The binder covered a long stretch of the surface of an SDR family NAD(P)-dependent oxidoreductase from Vibrio, taking in an exposed strand, the helices beside it and a group of loops rich in aromatic residues. It was an 82-residue minibinder with a short strand and two helices. All structures and effects on binding described here came from computation, not experiment.

Target sequence: MIINNSTILLTGATGGIGQAIAQELAKRGASLILVGRNEESLQTLQRELSNPERHNLVVADITSSEGLTAIKDRARQHQKVDALINNAGSNDFSLLSHKRPTQVADDIQLNLVAPMLLCQSALTWLKQPGVILNVGSTFGSIGYPGYTSYCAAKAGLHRFTESLDRELFATGI

Starting binder sequence: MDIADFFLTLTSKRPKELIKIVLKILIKEFAKVIEKQIKKLKRLRDSDDDDDDDDERRIIKWAIKRFKKLKERAKKLIAELD

In the starting model, the binder's strand paired with target Ile132 and Asn134. Its first helix lay along target Ile17 to Arg28 and continued to Phe93, and its second helix met the loops around target Leu95 and Pro145. Each variant was compared with the baseline, meaning the best design up to that point.

The first variant changed binder arginine 14 to alanine, at a loop position with no steady target contact. Predicted binding was about the same, so the baseline stayed. Ala14 only grazed target Val131, suggesting that the long, charged side chain had contributed little.

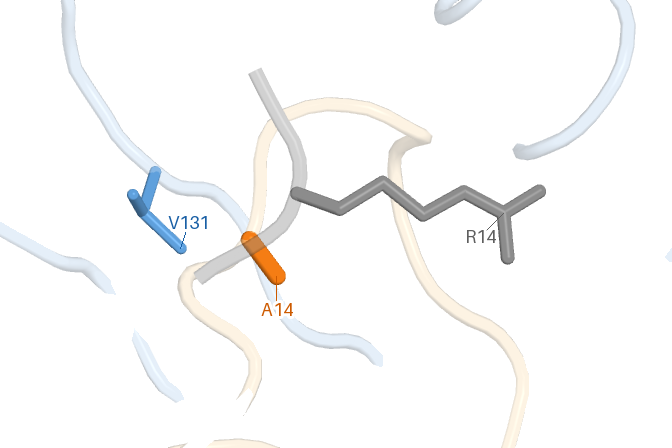
Arginine 14 to alanine near target Val131, with the old side chain in gray, the new one in orange and target residues in blue. These views use one predicted model apiece and draw its polar contacts as dashes; some don't hold up in repeat predictions, and the text doesn't count them.

The next variant combined four binder edits: phenylalanine 7 to leucine, leucine 10 to alanine, proline 15 to serine and leucine 44 to arginine. In the strand, Phe7 had rested on target Leu133, while Leu10 had paired backbones with Ile132 and packed against Ile132, Thr161, Leu164 and Asp165. Loop residue Pro15 had touched target Val131, and Leu44 in the first helix had touched Phe93. This variant was predicted to bind better and became the baseline.

Leu7 now made a backbone hydrogen bond with target Gly136, and Ala10 lay against Leu133. Ser15 and Arg44 kept their predecessors' partners. The strand appeared to have settled differently, perhaps helped by smaller side chains, but no single edit could be credited.

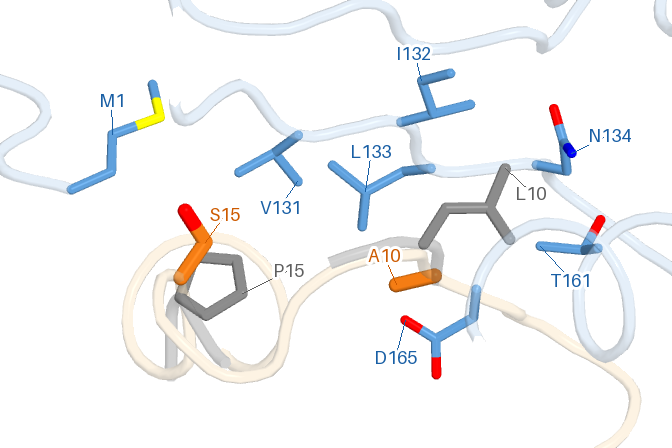
Leucine 10 to alanine and proline 15 to serine, with target residues including Val131, Ile132, Leu133, Thr161 and Asp165.

Another variant changed binder leucine 8 to aspartate, isoleucine 25 to valine, arginine 44 to glutamate and phenylalanine 67 to isoleucine. Strand residue Leu8 had been touching target Leu133 and Val135. In the first helix, Ile25 had covered target Ala20, Ile21 and Glu24, and Arg44 had leaned on Phe93. Phe67, in the second helix, had sat among target Phe139, Tyr144 and Tyr147. The combination scored below the baseline and was dropped.

Asp8 paired backbones with target Asn134, hydrogen-bonded to His158 and touched Thr161, and Val25 kept the same partners. However, Glu44 had no stable contact and Ile67 no longer reached Tyr144. Weaker packing on the target's aromatic loops was a plausible cause, though the edits were not separated.

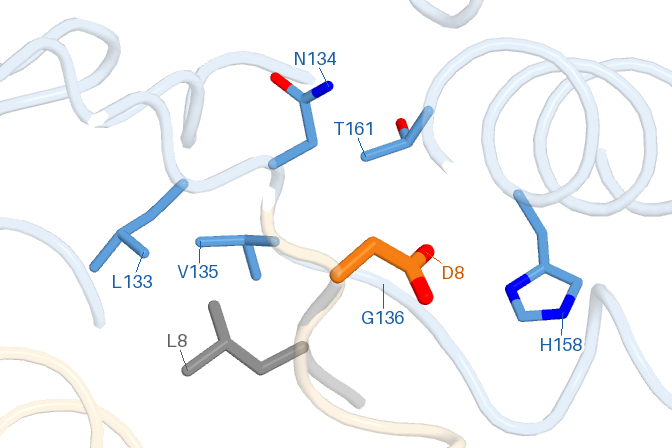
Leucine 8 to aspartate, with target Leu133 through Gly136, His158 and Thr161.

Binder isoleucine 59 to alanine shortened a second-helix residue that had packed against target Leu95 and Pro145. The edit was predicted to be tolerated, with no clear gain, and was not kept. Ala59 touched target Phe93 and Pro145, while binder Glu56 picked up Phe93 and Trp62 picked up Tyr144. These neighbors may have compensated for the lost bulk.

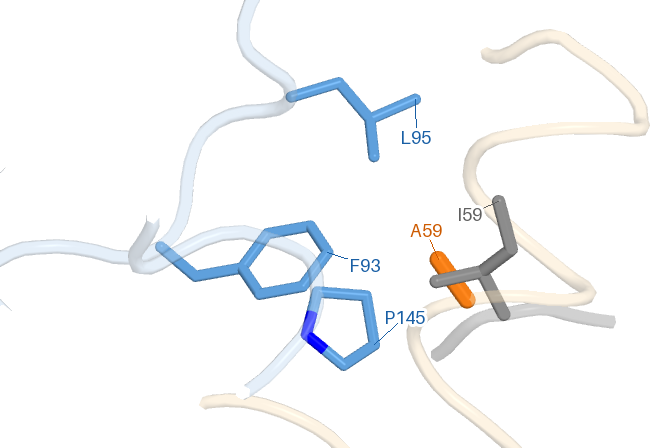
Isoleucine 59 to alanine, with target Phe93, Leu95 and Pro145.

Binder glutamate 17 to lysine reversed a charge early in the first helix, where Glu17 had touched target Ile3. The variant scored level with the baseline, which was retained. Lys17 sat near the similarly charged target Arg28, while binder Thr9 and Arg14 gained hydrogen bonds to the target's backbone. Any repulsion was presumably mild or offset.

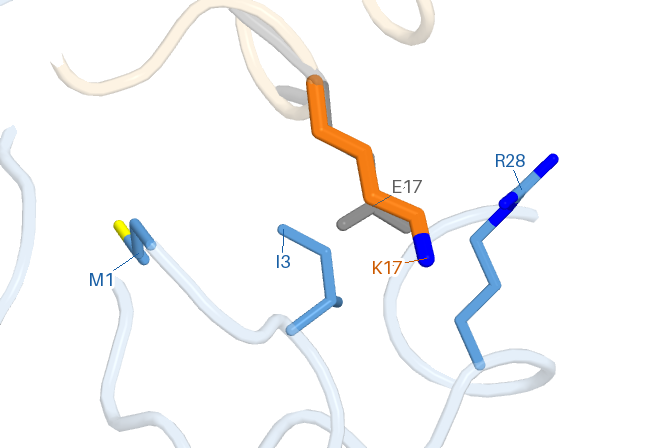
Glutamate 17 to lysine, with target Met1, Ile3 and Arg28.

Binder phenylalanine 6 to tyrosine added a hydroxyl just before the strand. Phe6 had paired backbones with target Ser137 and packed on Gly140, Ser141 and His158. Predicted binding hardly moved, and the edit was left behind. Tyr6 kept all those contacts except Gly140, and its hydroxyl found no partner, so it probably added little.

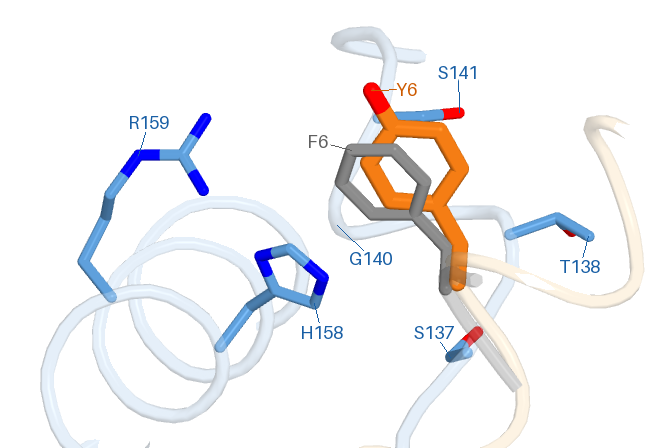
Phenylalanine 6 to tyrosine, with target residues including Ser137, Gly140, Ser141 and His158.

Binder leucine 8 to histidine revisited the strand residue lying against target Leu133 and Val135, this time alone. It outperformed the baseline in silico and was carried forward. His8 paired backbones with target Asn134 and packed against Gly136, His158 and Thr161. Binder Asp5 gained contacts with target Ser137, Thr138 and Ser141, while Phe6 gave up Ser137 and Gly140.

A partly polar ring may have suited the polar His158 and Thr161 and helped seat the strand. That arrangement was not the whole explanation, since Leu8 in the starting design and Asp8 in the dropped combination had made similar contacts.

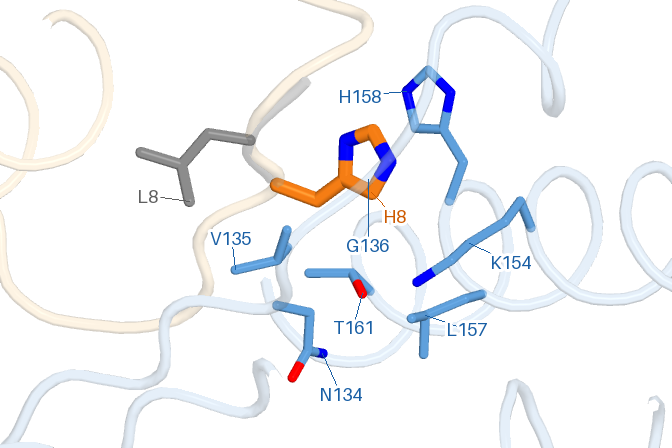
Leucine 8 to histidine, with target residues including Asn134, Gly136, His158 and Thr161.

Binder glutamate 56 to arginine altered a second-helix residue that had rested against target Leu95 and His98. This edit was predicted to weaken binding and was rejected. Arg56 kept both contacts and even hydrogen-bonded to His98, but binder Ile59 lost target Phe93, and the salt bridge to target Asp92 passed from Lys40 to Arg44. The larger, positive side chain may have disturbed the fit around this loop.

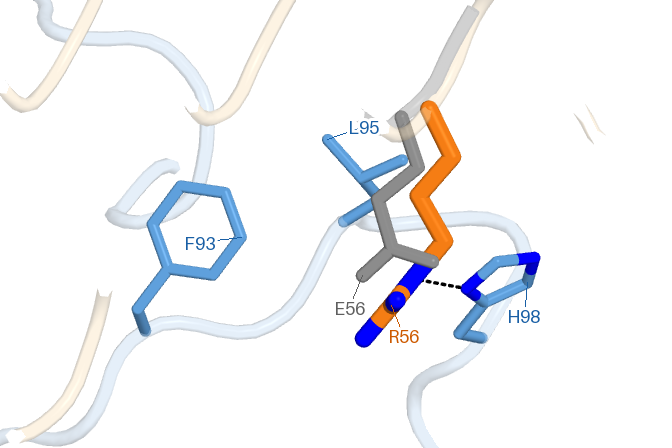
Glutamate 56 to arginine, with target Phe93, Leu95 and His98.

Binder phenylalanine 30 to arginine replaced a first-helix ring that had only brushed target Thr138. The variant was predicted to bind worse, and the baseline stood. Arg30 hydrogen-bonded to the backbone of target Gly136, but binder Phe6 lost Thr138 and Phe67 lost Tyr144. The ring had probably supported the surrounding packing, a role that a flexible, charged side chain would fill poorly.

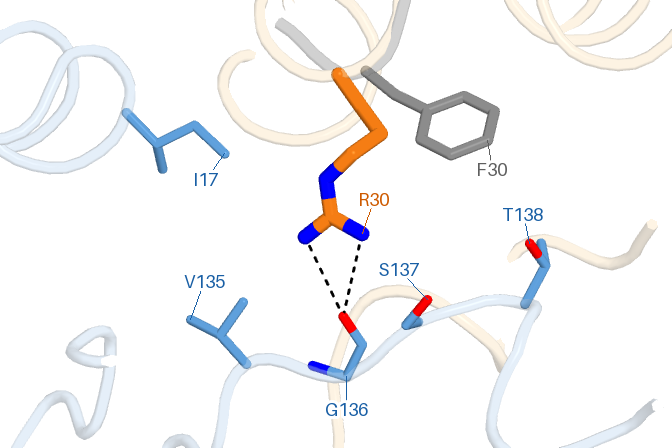
Phenylalanine 30 to arginine, with target Ile17 and Val135 through Thr138.

Binder threonine 11 to glycine removed the side chain just past the strand. Thr11 had hydrogen-bonded to the backbone of target Gly130, touched Leu168 and used its own backbone to bond to Asp165. The edit was predicted to be advantageous, giving a new baseline.

Gly11 kept only the bond to Asp165, but its neighbors gained contacts. Binder Ser12 touched target Gly130, Lys13 formed a salt bridge with Asp165, and Leu18 reached Ile8, although binder Ile21 lost target Glu24. Glycine's backbone freedom likely let the loop settle more comfortably.

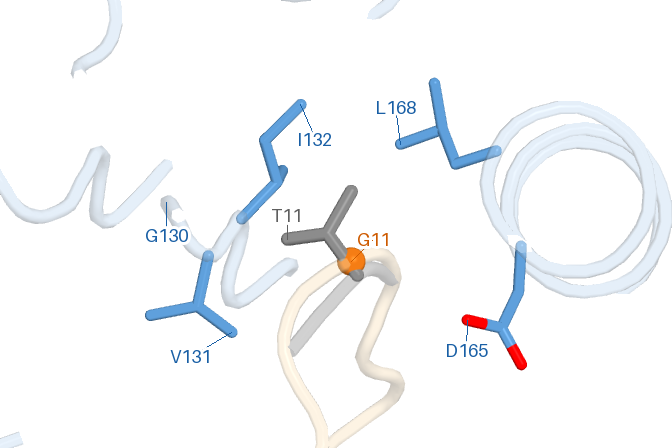
Threonine 11 to glycine, with target Gly130, Val131, Ile132, Asp165 and Leu168.

Binder aspartate 5 to serine changed a loop residue that had paired backbones with target Ser137, touched Thr138 and hydrogen-bonded to Ser141. It scored on a par with the baseline and was not adopted. Ser5 lost only the Ser141 bond, which therefore seemed dispensable.

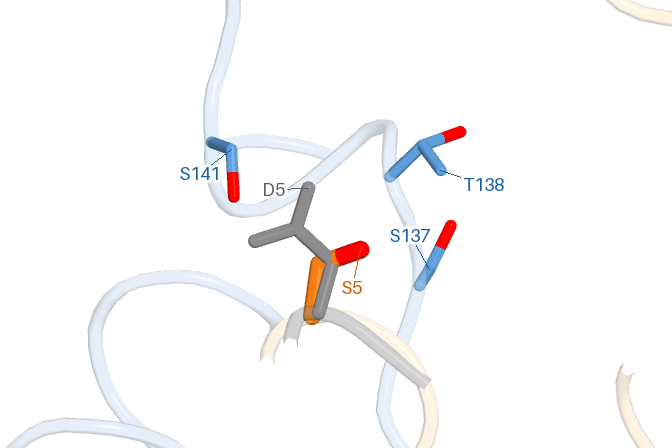
Aspartate 5 to serine, with target Ser137, Thr138 and Ser141.

Binder isoleucine 60 to leucine reshaped a second-helix side chain lying against target Phe93. No real change in binding was predicted, so isoleucine remained. Leu60 met the same ring, which apparently accepted either hydrophobic shape.

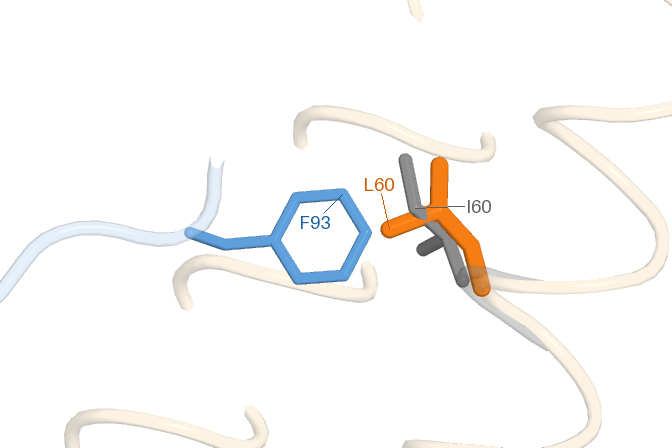
Isoleucine 60 to leucine, with target Phe93.

Binder aspartate 55 to alanine removed a second-helix charge that had no lasting target contact. The edit was neutral in silico and was set aside. Ala55 also stayed clear of the target, consistent with a position outside the interface.

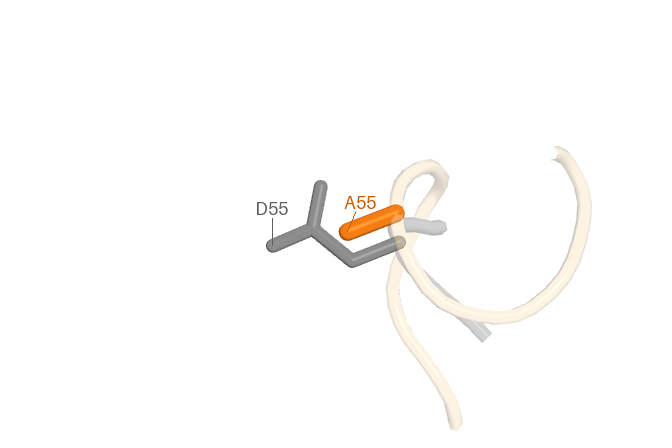
Aspartate 55 to alanine, with no target residue close enough to be drawn.

Binder arginine 44 to methionine replaced a residue that had both packed on target Phe93 and hydrogen-bonded to its backbone. Predicted binding held steady, and arginine stayed. Met44 kept the packing without the hydrogen bond, suggesting that nonpolar contact with Phe93 counted for more than the positive charge.

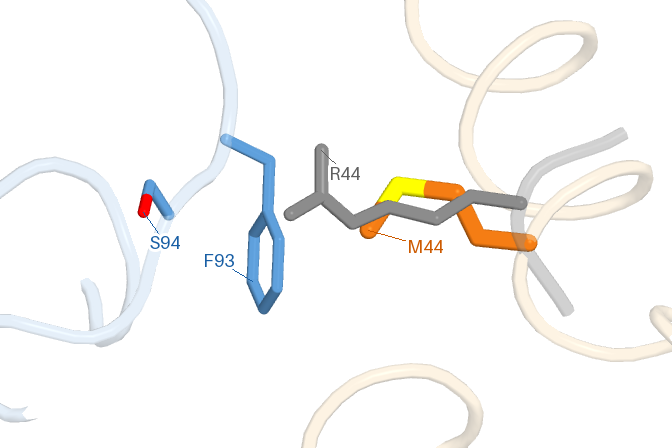
Arginine 44 to methionine, with target Phe93 and Ser94.

Binder aspartate 53 to asparagine neutralized a residue in the loop between the helices, where it had made only glancing contact with target His98. The variant scored much like the baseline and did not replace it. Asn53 was equally peripheral, so the charge probably mattered little.

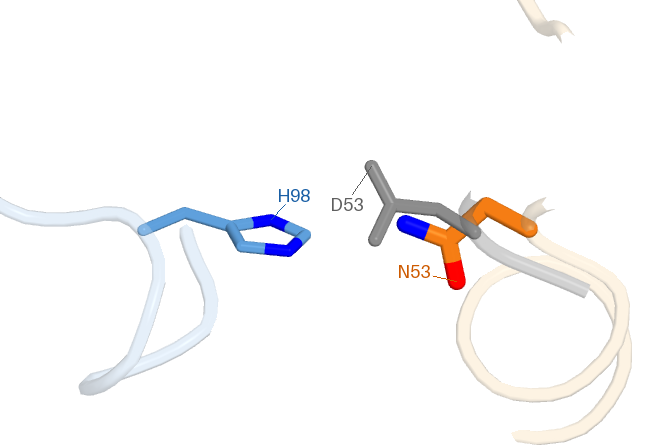
Aspartate 53 to asparagine, with target His98.

The best design overall carried phenylalanine 7 to leucine, leucine 8 to histidine, leucine 10 to alanine, threonine 11 to glycine, proline 15 to serine and leucine 44 to arginine. It was predicted to bind far better than the starting design, with a confidently modelled interface.

Final binder sequence: MDIADFLHTAGSKRSKELIKIVLKILIKEFAKVIEKQIKKLKRRRDSDDDDDDDDERRIIKWAIKRFKKLKERAKKLIAELD

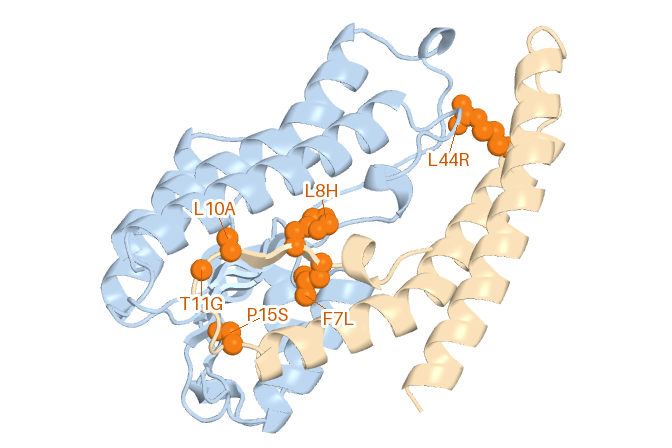
The whole final complex, with the target in pale blue, the binder in pale orange and side chains that differ from the start as orange spheres.

Against this target, the predictions favored a binder strand paired with target Ile132 and Asn134, with histidine at binder position 8 facing target His158 and Thr161. Glycine was favored at position 11, leaving Lys13 to reach target Asp165. Leu7, Ala10, Ser15 and Arg44 were supported only as a group. Along the first helix, the best model used hydrophobic Leu18, Val22, Ile25 and Leu26 to cover target Ile17, Ile21, Leu25 and Leu133.

At the target's aromatic loops, the predictions favored nonpolar packing on Phe93, from arginine or methionine at binder position 44 and isoleucine or leucine at 60. The best model also kept aromatic Trp62 and Phe67 against target Tyr144 and its neighbors. Binder positions 5, 6, 14, 17, 53, 55 and 59 tolerated the edits tried. The edits to avoid were arginine at position 30 or 56, each predicted to be damaging despite a new hydrogen bond, and the combination of Asp8, Val25, Glu44 and Ile67.